# A nanobody against an RNA polymerase alpha subunit C-terminal domain

A glycine sits at the heart of this site, just where a helix gives way to a loop, and with no side chain it leaves the backbone open to approach. The target is a bacterial protein containing an RNA polymerase alpha subunit C-terminal domain, and the binder is a nanobody. All structures and binding effects here are computed, not measured, and may be mistaken.

Target sequence: MQASKPESEFLSLLAAPARRALEHNGITTLQRLSTYSEKDILQFHGMGPKSLPILRKALQENGLSFKS

Starting nanobody: QVQLVETGGGLVQAGGSLRLSCAASGRSLRNLVIAWFRQAPGTEREFVALILRLGTAIYADSVKGRFVISRDNDKNMAYLQMNSLKSEDTAIYYCGAVEGIPIDDVGKTDAYDYWGQGTQVTVSS

Predicted starting complex, target first:
Amino acid sequence: MQASKPESEFLSLLAAPARRALEHNGITTLQRLSTYSEKDILQFHGMGPKSLPILRKALQENGLSFKS
Amino acid sequence: QVQLVETGGGLVQAGGSLRLSCAASGRSLRNLVIAWFRQAPGTEREFVALILRLGTAIYADSVKGRFVISRDNDKNMAYLQMNSLKSEDTAIYYCGAVEGIPIDDVGKTDAYDYWGQGTQVTVSS
């Protein structure tokens, strides 16, 4: 597993169910995450609304945002 | 509020190189995504390259391998190194900036909040 790469470091900030939800859907980089809306992310099994502020902050630190 | 000023444009022969600079004033660039766009006469402004806050760069297919975007947050500058220039690269080059951008919107001019006045690049054959 390559989760320690800088572009995937944000995954370590999530609770395990949310991390697994993103990994199962192939979302292991912030660039890939930025192709989704917050609504889309919340529809993944294991993804709760408490993860959204963490993901928003991770995107913002790189200058990215969720899809509108 | 940030003001952007592009410099470094000019006349260059095909195959040559040119380095554009985007100088920012009013606030730090470190919290901004910086992009270069260009516009030839009779066309819409088109995406060339951007650099994210932490240094990841994205390029249009037409310039990959020839152009390099960079930033120097300490000097409040961004740069576009243009190598192997072609007549098709002739355009006015603009730097643009925004605090945050969805990845699919990087090529859209309306996604950027700040623009410079542009600098002309002319590539002669």
């Amino acid at each position: 597993m390559q989760a320690s790469k800088p572009e995937s470091e944000f995954l370590s900030l999530l609770a395990a169910p949310a991390r697994r939800a993103l990994e199962h859907n192939g979302i292991t980089t912030l660039q890939r995450l930025s192709t989704y809306s917050e609504k889309d992310i919340l529809q993944f099994h294991g993804m709760g609304p408490k993860s959204l502020p963490i993901l928003r902050k991770a995107l913002q630190e790189n200058g990215l945002s969720f899809k509108s | 509020q940030v003001q952007l000023v592009e410099t470094g444009g000019g006349l260059v022969q095909a195959g040559g190189s040119l380095r554009l600079s985007c100088a920012a004033s009013g606030r730090s660039l470190r919290n901004l995504v910086i992009a270069w766009f260009r516009q030839a006469p009779g066309t819409e402004r088109e995406f060339v390259a951007l650099i994210l806050r932490l240094g990841t760069a994205i390029y249009a297919d037409s310039v990959k391998g020839r152009f390099v975007i960079s930033r120097d947050n300490d000097k409040n500058m961004a740069y576009l190194q243009m190598n192997s220039l072609k007549s098709e690269d002739t355009a006015i080059y603009y730097c643009g900036a925004v605090e945050g951008i969805p990845i699919d919107d990087v090529g859209k001019t309306d996604a950027y909040d700040y623009w410079g006045q542009g600098t002309q690049v002319t590539v002669s054959s």

Numbering is sequential along each chain and follows no antibody scheme. The target presents that glycine, Gly63, between a helix ending in Gln60, Glu61 and Asn62 and a loop continuing from Leu64 to Lys67. Another helical patch supplies Gln31, Ser34 and Thr35.

The starting nanobody touches Gly63 with Val33 of CDR1, surrounds Asn62 with CDR2 residues 52 to 54, and runs CDR3 residues 101 to 103 along the loop toward Ser34. All mutations are in the nanobody, and each variant is compared with the parent sequence, meaning the best design up to that point.

## 1. p.Leu52Phe and p.Leu54Gly

Together, these CDR2 mutations are expected to reduce affinity. Leu52 rests against the target's Asn62 and Leu64, whereas phenylalanine keeps only Leu64. Glycine gives up Leu54's contacts with Glu61 and Asn62, and the neighboring Arg53 also loses Asn62, backbone hydrogen bond included. CDR2 seems to let go of the helix end, though either mutation could be responsible.

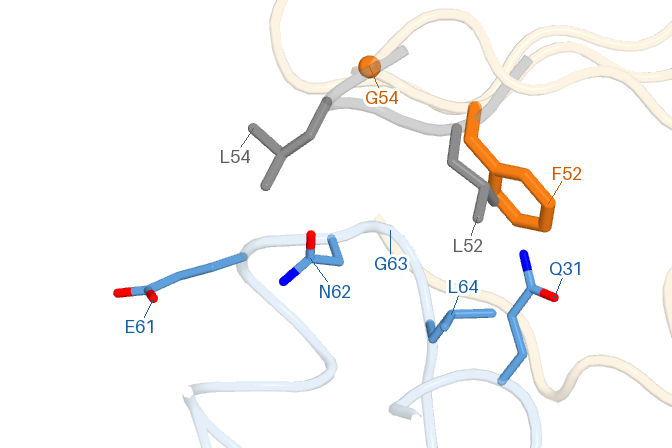
p.Leu52Phe and p.Leu54Gly near target Asn62 and Leu64, with old side chains gray, new ones orange and target residues blue. These views use one predicted model apiece and draw its polar contacts as dashes; a bond that most other predictions lack is treated as absent in the text.

## 2. p.Pro102Ser

Serine at this CDR3 position is predicted to be severely damaging. Pro102 lies against the target's Phe66, and without it the nanobody cannot be placed reliably. Proline offers the aromatic ring a nonpolar face and restrains the backbone; a small, flexible, polar serine probably does neither job.

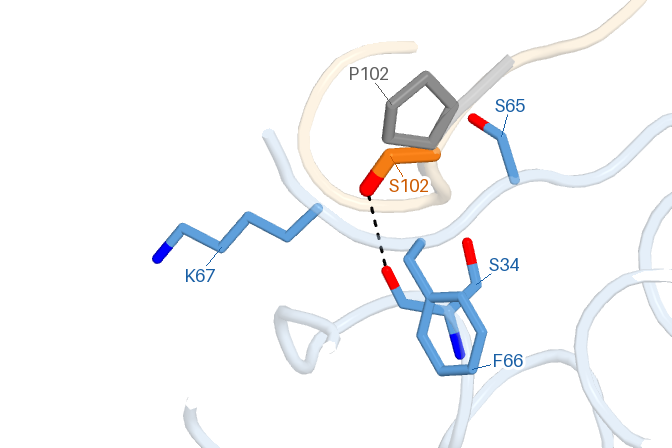
p.Pro102Ser beside target Ser34, Ser65 and Phe66.

## 3. p.Leu54Gln and p.Asp104His

The predicted effect of this pair is strongly negative. In the parent sequence, Leu54 covers the target's Glu61 and Asn62, while Asp104 in CDR3 only grazes Thr35. The variant has no convincing docked arrangement, so there are no new contacts to tell the two mutations apart.

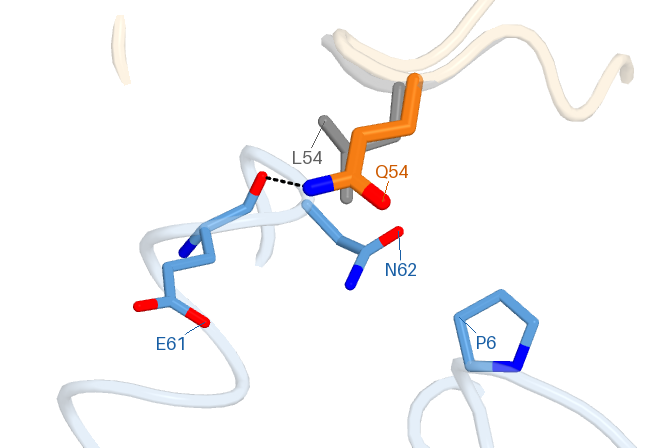
p.Leu54Gln with target Pro6, Glu61 and Asn62.

## 4. p.Arg53Leu and p.Gly100Met

This combination is expected to enhance affinity. Leu53 gives up arginine's hydrogen bond to the target's Gln60 backbone and its contact with Glu61, but still touches Asn62 and Gly63 and keeps the backbone hydrogen bond with Asn62. In CDR3, Gly100 hardly reaches the target, whereas methionine spreads across Gln60, Gly63 and Ser65.

The added nonpolar coverage plausibly outweighs the losses, which include Ile103's contact with Gln31, but neither mutation can be credited alone. Both enter the parent sequence.

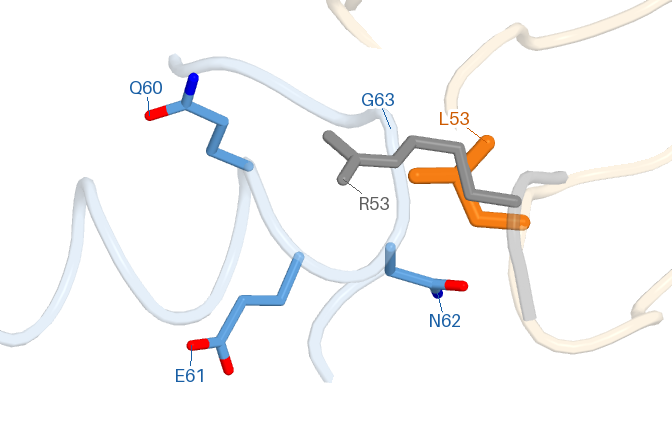
p.Arg53Leu alongside target Gln60, Glu61, Asn62 and Gly63.

## 5. p.Leu52Pro

Proline here is predicted to be very harmful. It retains the target's Asn62 but misses Leu64. The nanobody's Ile103 loses Leu64 too, and Leu54 no longer nestles against Asn62. Thr56, Ile58 and Ile103 pick up contacts with Gln31, which suggests a shifted binder whose new polar surroundings do not repay the loss of hydrophobic packing.

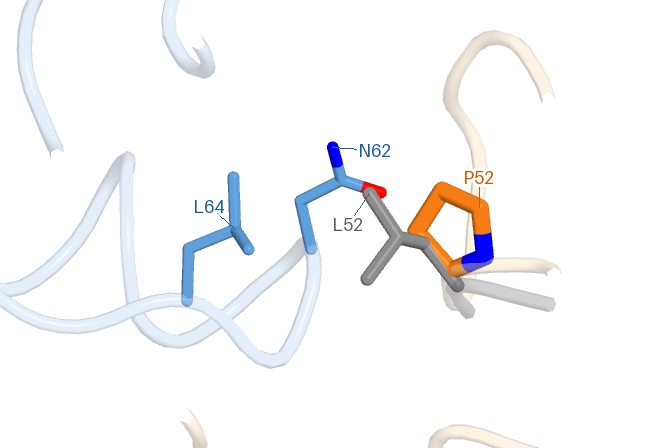
p.Leu52Pro next to target Asn62 and Leu64.

## 6. p.Leu54Tyr and p.Ile103Leu

These two mutations are expected to reduce affinity sharply. Tyr54 reaches the target's Lys5 and still touches Asn62, but lacks the backbone hydrogen bond Leu54 now makes there. Leu52 loses Asn62, and Leu53 loses its hydrogen bond to it. Leu103 keeps Ser34 and Thr35 and adds Gln31, yet misses Leu64. Both loops are disturbed, so the blame cannot be apportioned.

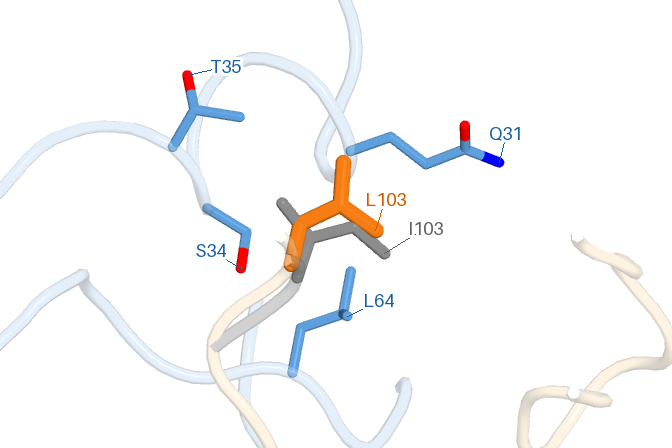
p.Ile103Leu among target Gln31, Ser34, Thr35 and Leu64.

## 7. p.Ile103Asp

Aspartate at 103 is predicted to be highly damaging. Isoleucine fits against the target's Ser34, Thr35 and Leu64, with a backbone hydrogen bond to Ser34, and the variant yields no dependable complex. A carboxylate would probably have to shed water here without finding a compensating charge.

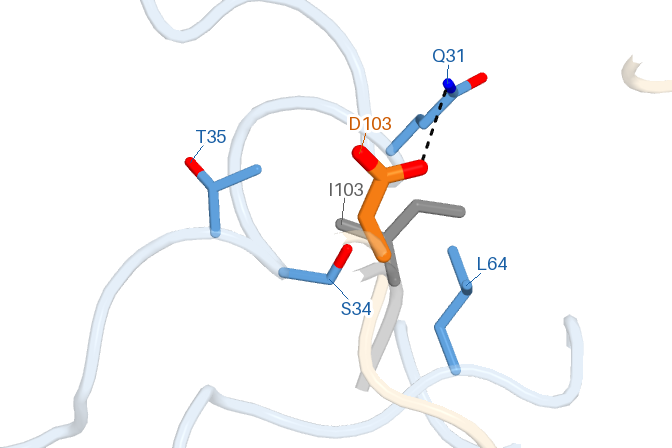
p.Ile103Asp with target Gln31, Ser34, Thr35 and Leu64.

## 8. p.Leu54Asn and p.Asp104Arg

For this pair, the predicted effect is heavily negative. Leu54 normally leans on the target's Asn62 and hydrogen-bonds to it through the backbone, while Asp104 sits at the fringe of Thr35. With a polar amide at one position and a positive charge at the other, the binding mode becomes uncertain, and the cause remains unresolved.

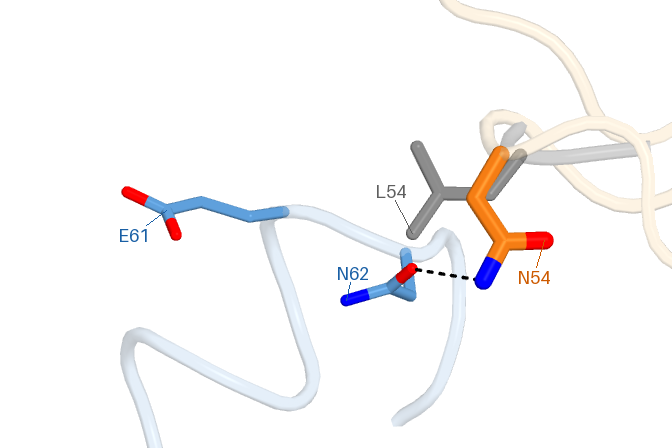
p.Leu54Asn near target Glu61 and Asn62.

## 9. p.Asp104Lys

Lysine alone at 104 is expected to reduce affinity greatly. It makes fuller contact with the target's Thr35 than aspartate does, so the contacts do not explain the result. The positive charge may be unwelcome, perhaps because the target's Lys67 is nearby.

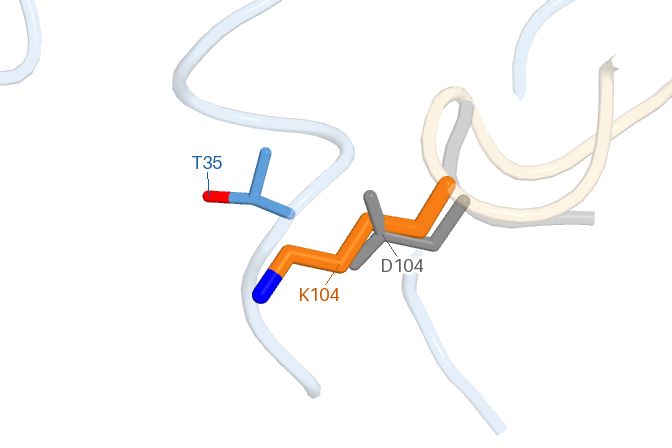
p.Asp104Lys beside target Thr35.

## 10. p.Val33Ile and p.Thr56Val

Although both mutations are conservative in shape, together they are predicted to be very harmful. Ile33 meets the target's Gly63 as valine does, and Val56 in CDR2 just brushes Gln31, like threonine. The only visible loss is Leu54's backbone hydrogen bond to Asn62, which hardly accounts for so large an effect.

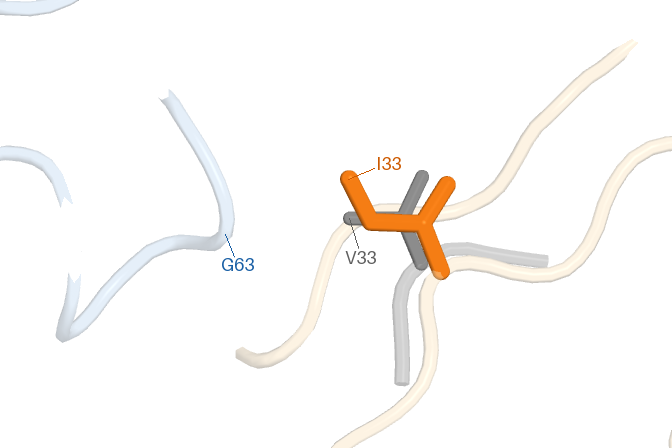
p.Val33Ile facing target Gly63.

## 11. p.Ile101Phe and p.Pro102Thr

This CDR3 pair is predicted to be seriously damaging. Phe101 preserves the backbone hydrogen bonds with the target's Gly63 and Ser65 and adds contact with Leu64. Thr102 hydrogen-bonds to Ser34 but abandons Phe66, and Ile103 comes off Thr35. As with serine at 102, losing proline is a plausible cause, although phenylalanine may contribute.

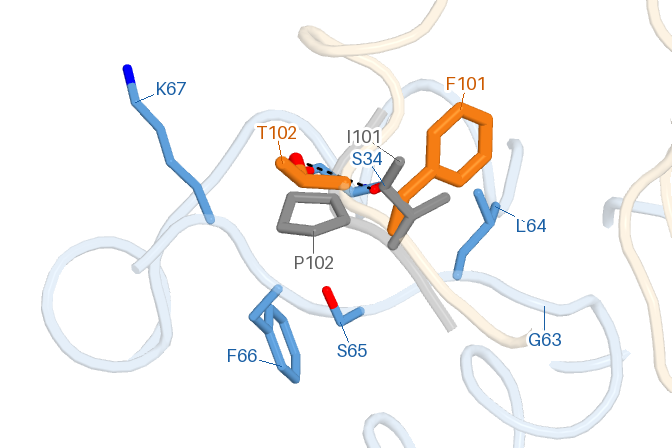
p.Ile101Phe and p.Pro102Thr with target Ser34, Gly63, Leu64, Ser65 and Phe66.

## 12. p.Ile101Met

Methionine at 101 is predicted to be tolerated, leaving expected affinity about the same. The backbone hydrogen bonds with the target's Gly63 and Ser65 persist, as suits a position working mainly through its main chain. Thr56 gains a hydrogen bond to Gln31 and Ile103 touches that residue, while Met100 loses Ser65. The parent sequence keeps isoleucine.

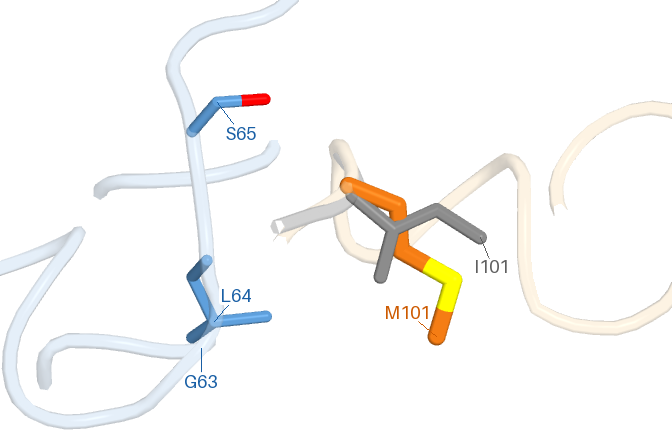
p.Ile101Met along target Gly63, Leu64 and Ser65.

## 13. p.Asp104Leu

This mutation is predicted to be advantageous. Where aspartate only skims the target's Thr35, leucine settles against it. Lysine also reaches Thr35 and fares much worse, so the gain probably comes from covering the threonine with an uncharged, nonpolar side chain. Leu104 joins the parent sequence.

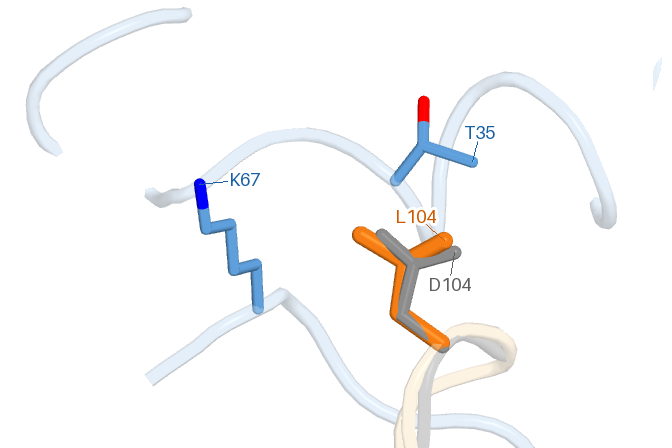
p.Asp104Leu near target Thr35 and Lys67.

## 14. p.Leu53Gln

Glutamine at 53 is expected to reduce affinity. It forms a hydrogen bond to the target's Gly63 backbone, but forfeits leucine's packing against Asn62 and Gly63 and the backbone hydrogen bond with Asn62. Leu52 and Leu54 lose their hold on Asn62 as well. The new bond appears to come at the expense of CDR2's whole grip on the helix end.

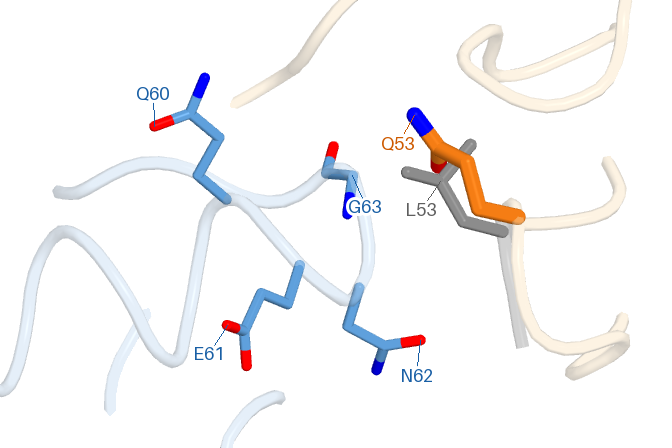
p.Leu53Gln beside target Gln60, Glu61, Asn62 and Gly63.

## 15. p.Leu52Met and p.Met100Leu

The predicted effect of this exchange is negative. Met52 retains the target's Asn62 and Leu64 and extends to Gln31. Leu100 keeps Gln60 and Gly63 but falls short of Ser65, and Ile103 loses Leu64. Both positions remain hydrophobic, so side-chain shape probably matters, though the pair cannot show at which one.

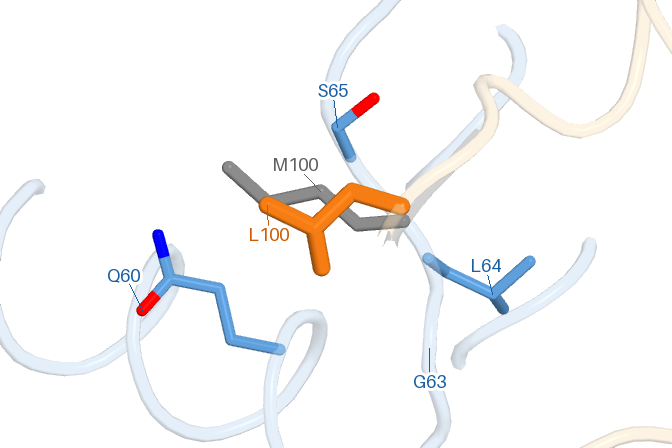
p.Met100Leu with target Gln60, Gly63, Leu64 and Ser65.

## 16. p.Leu52Gly and p.Ile103Thr

Combined, these mutations are predicted to be extremely harmful. Leu52 and Ile103 both contact the target's Leu64, and Ile103 also spans Gln31, Ser34 and Thr35. No trustworthy complex emerges for the variant. Removing one side chain and making the other smaller and more polar likely strips away much of the hydrophobic contact.

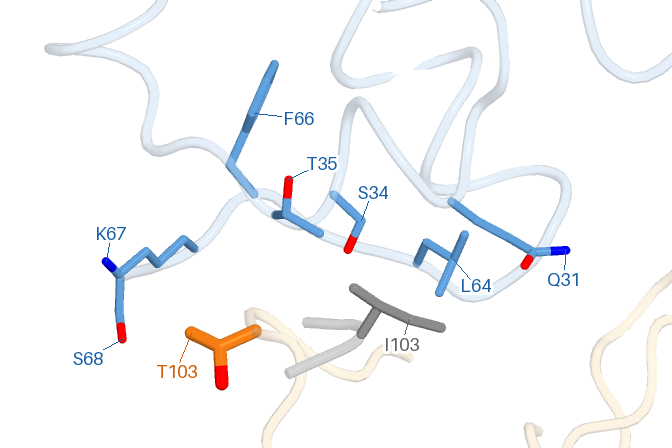
p.Ile103Thr near target Gln31, Ser34, Thr35 and Leu64, with the variant laid onto the earlier design's pose.

## 17. p.Leu53Glu and p.Leu104Val

This pair is expected to reduce affinity drastically. In the parent sequence, Leu53 lies over the target's Asn62 and Gly63, and Leu104 covers Thr35; the variant's position on the target is unresolved. Glutamate may be repelled by Glu61 and the helix's terminal carbonyls, and valine may be too short, but neither idea is tested separately.

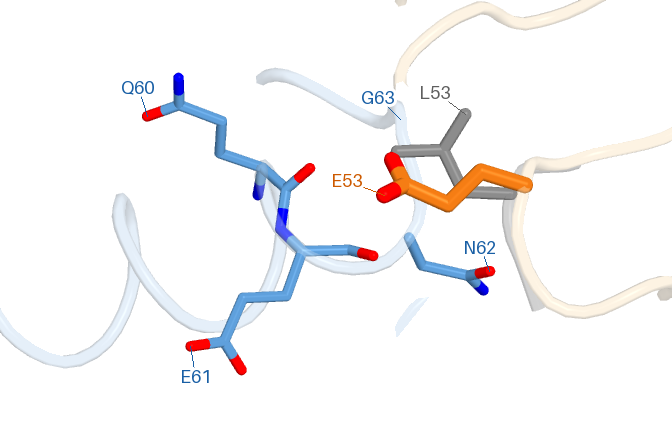
p.Leu53Glu near target Gln60, Glu61, Asn62 and Gly63, with the variant laid onto the earlier design's pose.

## The final design and what the target wants

The best design is variant 13, carrying p.Arg53Leu, p.Gly100Met and p.Asp104Leu. Its interface is modelled with confidence, and it is predicted to bind far better than the starting nanobody.

Final nanobody: QVQLVETGGGLVQAGGSLRLSCAASGRSLRNLVIAWFRQAPGTEREFVALILLLGTAIYADSVKGRFVISRDNDKNMAYLQMNSLKSEDTAIYYCGAVEMIPILDVGKTDAYDYWGQGTQVTVSS

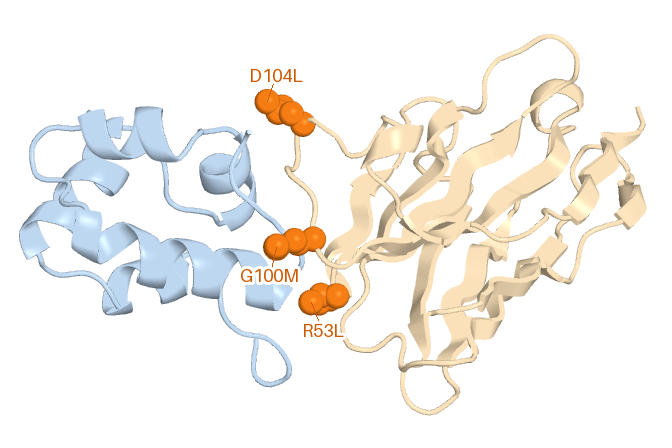
The whole final complex, with the target pale blue, the nanobody pale orange and side chains that differ from the start as orange spheres.

The predictions favor aliphatic side chains arranged around backbone hydrogen bonds. In CDR2, that means leucines at 52, 53 and 54 enclosing the target's Asn62, with Leu52 also reaching Leu64 and the main chain of 53 and 54 bonding to Asn62. Val33 in CDR1 rests on Gly63.

In CDR3, they favor methionine at 100 across Gln60, Gly63 and Ser65, and either isoleucine or methionine at 101, whose backbone pairs with Gly63 and Ser65. Proline suits 102 against Phe66, isoleucine suits 103 between Ser34, Thr35 and Leu64, and leucine suits 104 over Thr35. The preferences at 33, 54 and 100 rest only on paired mutations and are less certain.

The clearest predicted liabilities are proline at 52, glutamine at 53, serine at 102, aspartate at 103 and lysine at 104. More broadly, the predictions disfavor giving up the hold on Asn62, Leu64 or Phe66, even in exchange for a new hydrogen bond.